Engineer: Which surface of the target, RecQ from Pteriomorphia, does this minibinder cover?

The target is: MAAPSIYKQICDKFQISSLTAYQEKAIKAISEGNDVFVGTKTGSGKSMTYESFPVIKPGSTVLVIAPLLTIMSEQSEKLQKLGFKATYIGKNVSENEAIEQGKYDFVFGSPEVLVGDTKWREILKSDVYQKHMALIVVDEAHTVVQWGESYDTEEPFREWFARIGELRSLCPNASMAALTATSGPSQRRKIMKLLCFRAHSEVILDSPDRENIKISSLCIPNKDNLEKCLLG

The starting binder is: MEYEQKPMDDELKELLKRIAKKLAKRAKRAYFSKDGDLIIIRYDGIIEDINVMILIDIKTGKRFYHVHIIEEKLN

Modelled complex:
């Protein structure tokens, strides 16, 4: 072979001896353009799923949606120390032009900014982002449900969390990765439906209790066709 | 396509209730979860979790339906 395997290149970049089986499976899924749900425990190295992506596809941008500034600040600093170009939206206005030009490997942001702000929605639709932003990551993905939905007459705590799936339409060429340490089957299904996971997706868990999951996603133009689809 | 998601309206809920009644005749169970998904337990052991969302095409203003189905085979 003319070059070391992609897994060896990742291990060399991150100064580790090997990847876990869970990490290899997640990395393989995103390298093939599939959506991936990673529900392994805290401390299992879930973030390797997306941290490895610029090694897999040099020149690409990874968009990371996270619920808290402290998470964004800590993760972007970690990546900077590894030699990546990483930042979060809101850190410094002077960086906005470089973010728009696609100069970062990792761009972190909140759903309020990336889904709810018209300016940033337009930047995601730009030629630069359409060509180079290949992965959308939802970190702490349980917050999609826990914070983004309302019950009864109450307003949701953070409404844009339930609408992160709209990024699928803004960035149709990008894969989606959802990362959470805490999800049961019901919550996992809710997360995947709200994030509009595609038919070619992978679910990676600590326990292999659900090996035969199939996802179907259809856009149906009217109620008559909807009825035929569901009854057919 | 660029879209905006809308909550399920009463007209869609009533349509899905009628559909669920018809599906219940040919499934082991058909019911709605507390989150509004249509759950079908099939005789072949597959559980279907069906979510229907209303989407608005931002460019045209047309409404359409996004159907997301998660099928699981329980062991």
């Amino acid at each position: 072979m003319a070059a070391p395997s992609i897994y060896k290149q990742i291990c060399d970049k991150f100064q580790i001896s090997s990847l876990t089986a869970y990490q290899e499976k997640a990395i393989k899924a995103i390298s093939e353009g599939n959506d991936v749900f990673v529900g392994t425990k805290t401390g299992s190295g879930k973030s390797m799923t997306y941290e490895s992506f610029p090694v897999i596809k040099p020149g690409s941008t990874v968009l990371v949606i996270a619920p808290l500034l402290t998470i964004m600040s800590e993760q972007s600093e970690k990546l900077q120390k590894l030699g990546f170009k990483a930042t979060y939206i809101g850190k410094n206005v002077s960086e906005n032009e470089a973010i728009e030009q696609g100069k970062y490997d990792f761009v972190f942001g909140s759903p309020e900014v990336l889904v709810g702000d018209t300016k940033w929605r337009e930047i995601l639709k730009s030629d630069v982002y359409q060509k180079h932003m290949a992965l959308i990551v939802v970190d702490e993905a349980h917050t999609v449900v826990q914070w983004g939905e309302s019950y009864d007459t109450e307003e949701p705590f953070r409404e844009w969390f339930a609408r992160i799936g709209e990024l699928r339409s803004l960035c149709p060429n990008a894969s989606m990765a959802a990362l959470t340490a805490t999800s049961g089957p019901s919550q996992r299904r809710k997360i995947m439906k709200l994030l509009c996971f595609r038919a070619h997706s992978e679910v990676i868990l600590d326990s292999p209790d659900r090996e035969n999951i199939k996802i179907s996603s259809l856009c149906i133009p009217n109620k008559d066709n909807l009825e035929k689809c569901l009854l057919g | 396509m660029e879209y905006e998601q809308k909550p399920m309206d009463d007209e869609l809920k009533e349509l899905l209730k009628r559909i669920a009644k018809k599906l219940a005749k040919r499934a082991k169970r058909a019911y709605f979860s507390k989150d509004g998904d249509l759950i079908i337990i099939r005789y072949d052991g597959i559980i279907e979790d069906i979510n229907v969302m209303i989407l608005i095409d931002i460019k045209t203003g047309k409404r359409f339906y996004h159907v997301h189905i998660i099928e699981e085979k329980l062991n």

Analyst: It covers an exposed strand, around target Lys214 to Ile220, and nearby helices rich in charged side chains. The binder's fifth strand pairs with that strand, backbone to backbone. All structures and outcomes here are computed predictions, not laboratory measurements.

Engineer: What does Gln5Ile/Asn51Ser do in the binder's first and fourth strands?

Analyst: It outperforms the start in silico and becomes the running best. Ile5 keeps the backbone hydrogen bond to target Glu166 and adds packing against Gly165, while Ser51 touches target Lys193 as asparagine does. Neither substitution can be credited alone.

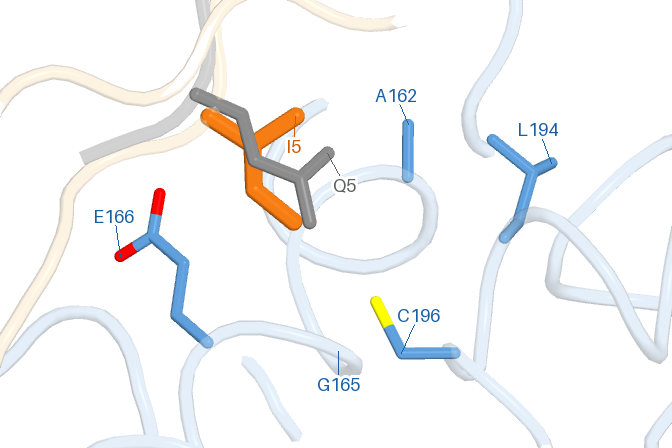
Gln5Ile near target Gly165 and Glu166, with the old side chain gray, the new one orange and target residues blue. In every panel, a dashed line is a polar contact in that particular model; some don't hold up in repeat predictions, and the text doesn't count them.

Engineer: And Leu15Phe/His68Phe?

Analyst: That variant underperforms badly in silico. In the running best, Leu15 in the first helix rests against target Lys223, and His68 in the fifth strand hydrogen-bonds to the backbone of target Phe197. A phenylalanine side chain cannot make that bond, but with no reliable pose, the cause is uncertain.

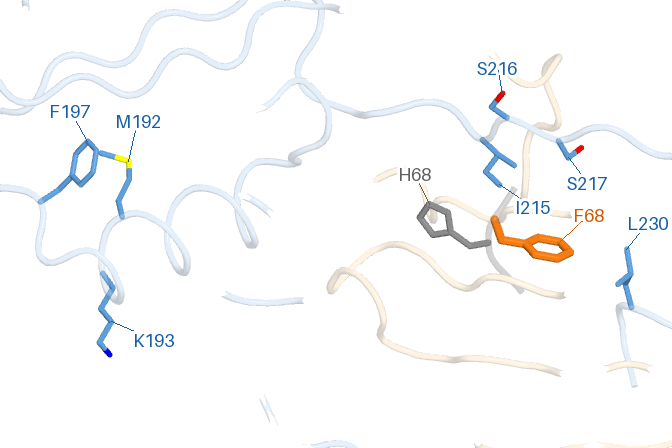
His68Phe among target Lys193, Phe197 and Ile215.

Engineer: How about Glu11Trp/Arg26Val, both in the first helix?

Analyst: It underperforms in silico. Trp11 still touches target Lys223 but gives up glutamate's salt bridge, and Val26 loses arginine's hydrogen bond to the backbone of target Leu231. Those polar links may help seat the helix.

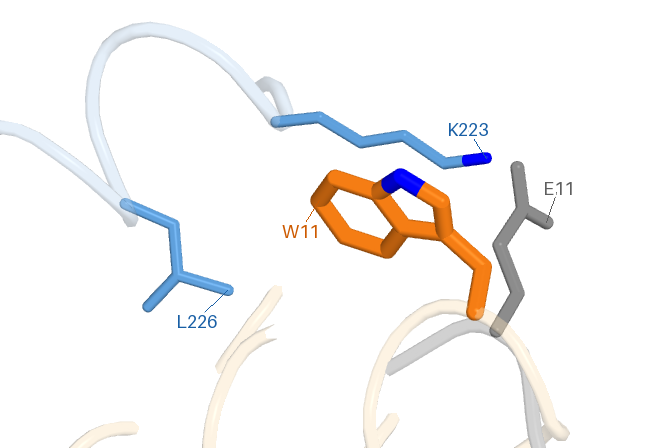
Glu11Trp beside target Lys223 and Leu226.

Engineer: What comes of Met1Ser/Glu72Asn?

Analyst: In silico it underperforms by a wide margin. Binder Met1 only grazes the target, whereas Glu72, in the fifth strand, forms salt bridges with target Arg188 and Arg189. Losing that charge is the likelier cause, though the variant cannot be placed with confidence.

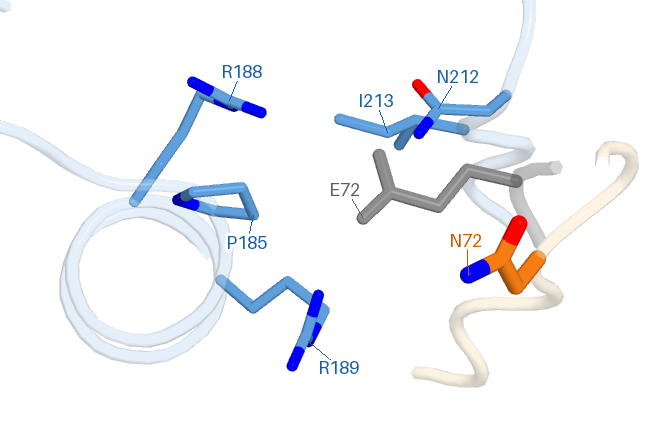
Glu72Asn near target Arg188, Arg189 and Ile213.

Engineer: And Met1Thr/Asp37Gln?

Analyst: This pair heavily underperforms in silico. Asp37, in the binder's third strand, pairs with target Lys193, and neutral glutamine cannot supply that salt bridge. The new contacts are uncertain, however, and both variants replacing Met1 fare poorly, so its loss may matter too.

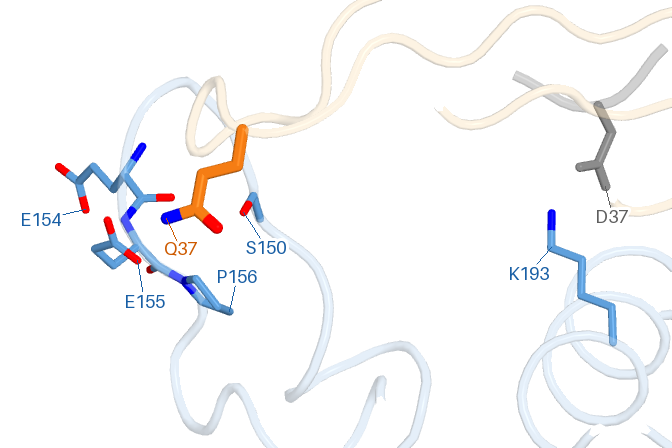
Asp37Gln, overlaid on the earlier design's pose, with target Glu154, Glu155 and Lys193.

Engineer: How does Glu4Arg/Lys13Arg/Leu15Phe fare?

Analyst: It outperforms the running best in silico, and all three substitutions carry forward. Phe15 reaches beyond target Lys223 to Leu226 and Glu227, plausibly because the ring covers more surface. Arg4 trades a salt bridge with target Arg163 for one with Glu166, despite staying near Arg163's like charge. Arg13 makes no lasting contact. Phe15 is evidently tolerated here, which casts suspicion on its earlier partner, His68Phe.

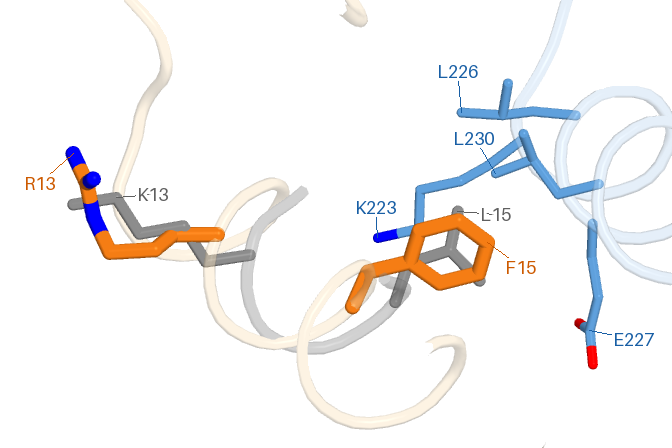
Leu15Phe and Lys13Arg, shown with target Lys223, Leu226 and Glu227.

Engineer: What about Tyr65Asp/Ile70Gln/Glu71Asn, along the fifth strand?

Analyst: The variant underperforms severely in silico. Before the change, Tyr65 and Glu71 pair with the target's backbone, Tyr65 lies against target Leu226, and Ile70 against Met192. No dependable pose emerges afterward. The replacements probably sacrifice nonpolar packing, and aspartate and asparagine generally suit strands poorly.

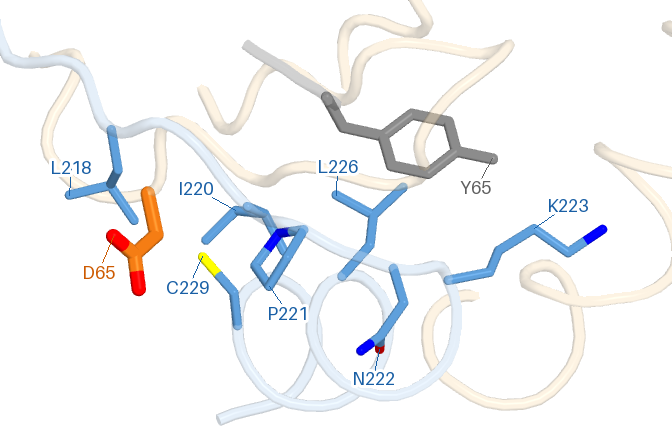
Tyr65Asp, overlaid on the earlier design's pose, near target Ile220, Asn222 and Leu226.

Engineer: And Arg26Trp/Ile69Glu?

Analyst: It greatly underperforms in silico. Arg26 normally hydrogen-bonds to the backbone of target Leu231, and Ile69 pairs its backbone with target Ser216. A bulky ring may not reproduce the former bond, and glutamate may weaken the strand, but the variant's placement is too uncertain to tell.

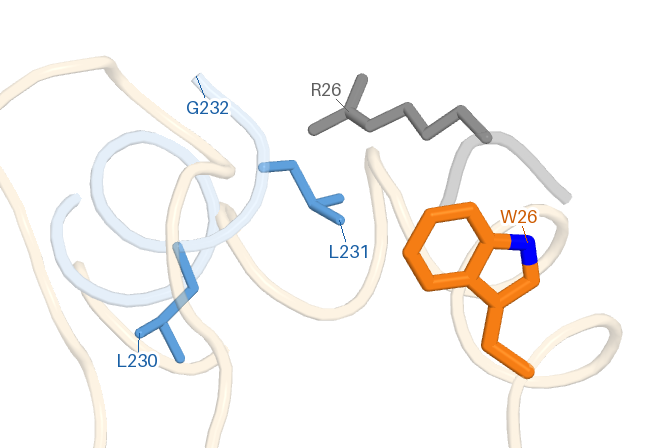
Arg26Trp, overlaid on the earlier design's pose, beside target Leu230, Leu231 and Gly232.

Engineer: What happens with Ser33Asp/Met53Lys, in the second and fourth strands?

Analyst: This variant outperforms in silico and takes over as the running best. Two nearly idle positions gain partners: Asp33 forms a salt bridge with target Lys190, and Lys53 hydrogen-bonds to the backbone of target Lys193. Binder Lys34 and Asp37 also gain salt bridges, to target Glu149 and Lys190 respectively, so a broader polar network may explain the gain.

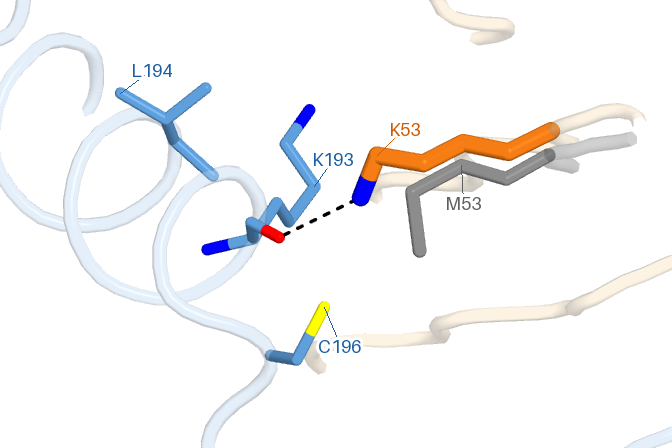
Met53Lys near target Lys193, Leu194 and Cys196.

Engineer: How about Glu11Asp/Lys17Arg/Ile47Leu?

Analyst: It performs about the same in silico, so the running best stays. The shorter Asp11 preserves the salt bridge to target Lys223, Arg17 has no stable target contact, and Leu47 packs more closely against target Arg189 without evident benefit.

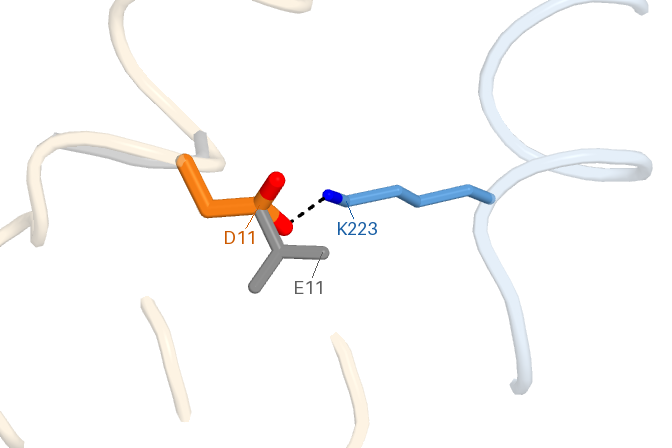
Glu11Asp beside target Lys223.

Engineer: And Lys22Glu/Ile47Leu?

Analyst: In silico it roughly ties with the running best and is not kept. Reversing the charge at binder position 22 removes a salt bridge to target Glu227, and binder Asp33 and Asp37 lose theirs to Lys190. Leu47 again meets target Arg189. The contacts do not explain why these losses cost so little.

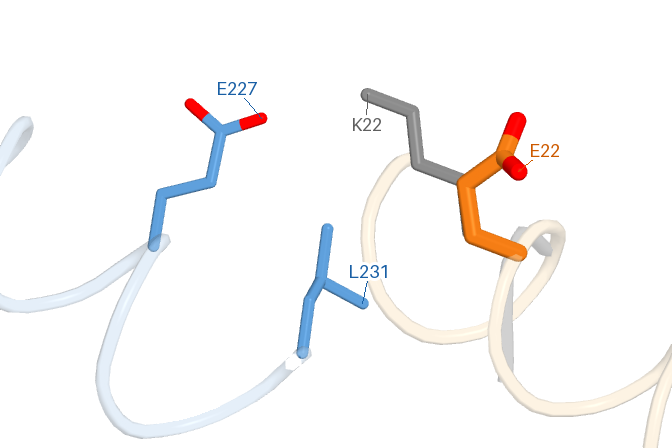
Lys22Glu near target Glu227 and Leu231.

Engineer: What does Tyr3Pro/Asp49Ser/Glu72Arg do?

Analyst: It underperforms sharply in silico. Pro3 loses tyrosine's hydrogen bonds to target Gly165 and Ser169. Ser49 gives up salt bridges to target Arg189 and Lys193, and Arg72 puts a positive charge beside Arg189 in place of a complementary acid. This basic patch probably favors acids, though proline could also disrupt the first strand.

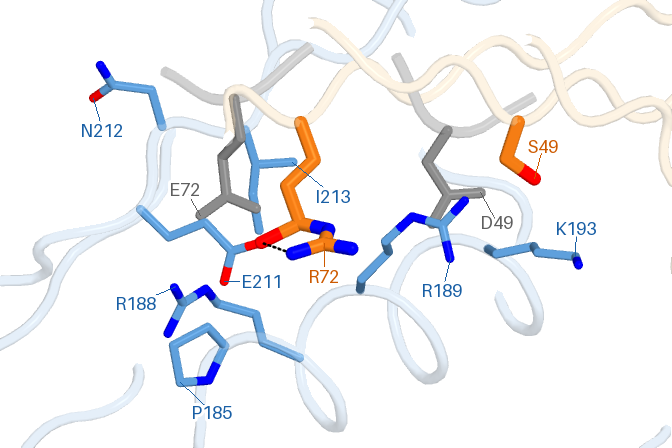
Glu72Arg and Asp49Ser with target Arg188, Arg189 and Lys193.

Engineer: What about Lys53Met/His68Phe?

Analyst: The pair underperforms in silico. Met53 loses the hydrogen bond to target Lys193's backbone. Phe68 packs in much the same site as histidine but lacks its bond to target Phe197. Packing alone seems a poor replacement for these bonds, although the two effects cannot be separated.

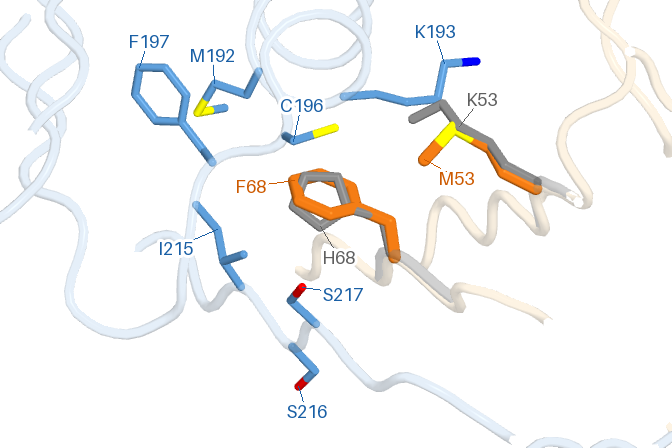
His68Phe and Lys53Met among target Lys193, Cys196, Phe197 and Ile215.

Engineer: And Ile5Gln/Lys6Tyr?

Analyst: It comes out about level in silico, leaving the running best unchanged. Gln5 retains the backbone bond to target Glu166 while losing contact with Gly165, and neither residue at binder position 6 steadily engages the target. Isoleucine's extra packing therefore looks dispensable.

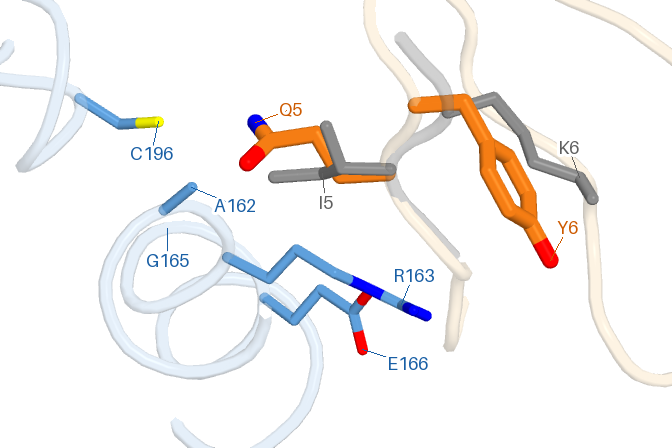
Ile5Gln and Lys6Tyr, shown with target Gly165 and Glu166.

Engineer: How does Asp33Ile/Glu72Gln fare?

Analyst: By a large margin, it underperforms in silico. It removes the acids that pair with target Lys190, Arg188 and Arg189, and yields no trustworthy pose. Since earlier designs manage without Asp33, losing Glu72 is the likelier cause.

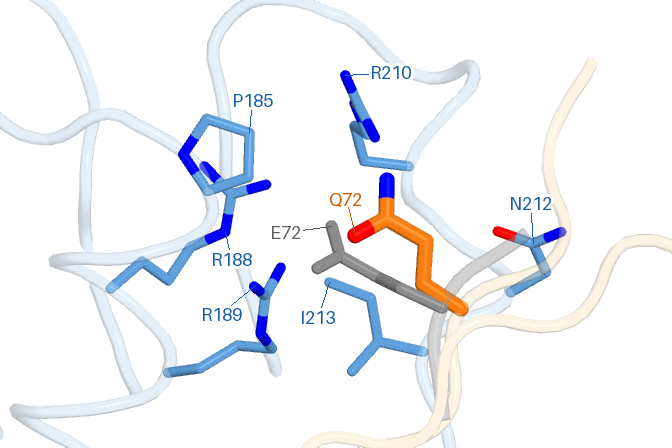
Glu72Gln, overlaid on the earlier design's pose, near target Arg188, Arg189 and Arg210.

Engineer: Which design is best overall?

Analyst: The one carrying Glu4Arg/Gln5Ile/Lys13Arg/Leu15Phe/Ser33Asp/Asn51Ser/Met53Lys. It far outperforms the start in silico, with a confidently predicted interface.

Its sequence is: MEYRIKPMDDELREFLKRIAKKLAKRAKRAYFDKDGDLIIIRYDGIIEDISVKILIDIKTGKRFYHVHIIEEKLN

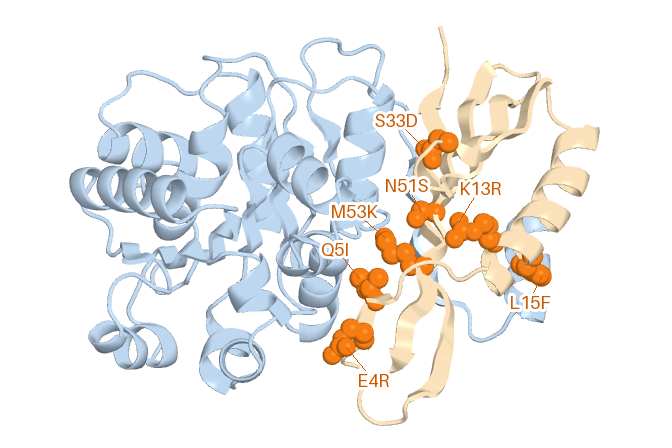
The final complex, with the target pale blue, the binder pale orange and side chains that differ from the start as orange spheres.

Engineer: So what does this target want from a binder?

Analyst: The predictions favor a paired strand running through binder Tyr65, Val67, Ile69 and Glu71, with nonpolar packing from Tyr65 and Ile70. They favor acids at binder positions 33, 37, 49 and especially 72, facing the target's basic helix from Arg188 to Lys193. Binder Phe15, Ile19 and Leu23 supply hydrophobic cover for the target's last helix, with either acid serving at position 11. Arg26, Lys53 and His68 offer side chains that hydrogen-bond to the target's backbone.

They disfavor neutralizing or reversing those acids, replacing those hydrogen-bonding side chains with hydrophobic ones, and making the paired strand's hydrophobic residues polar. Because the substitutions come in groups, each single-position preference remains an inference.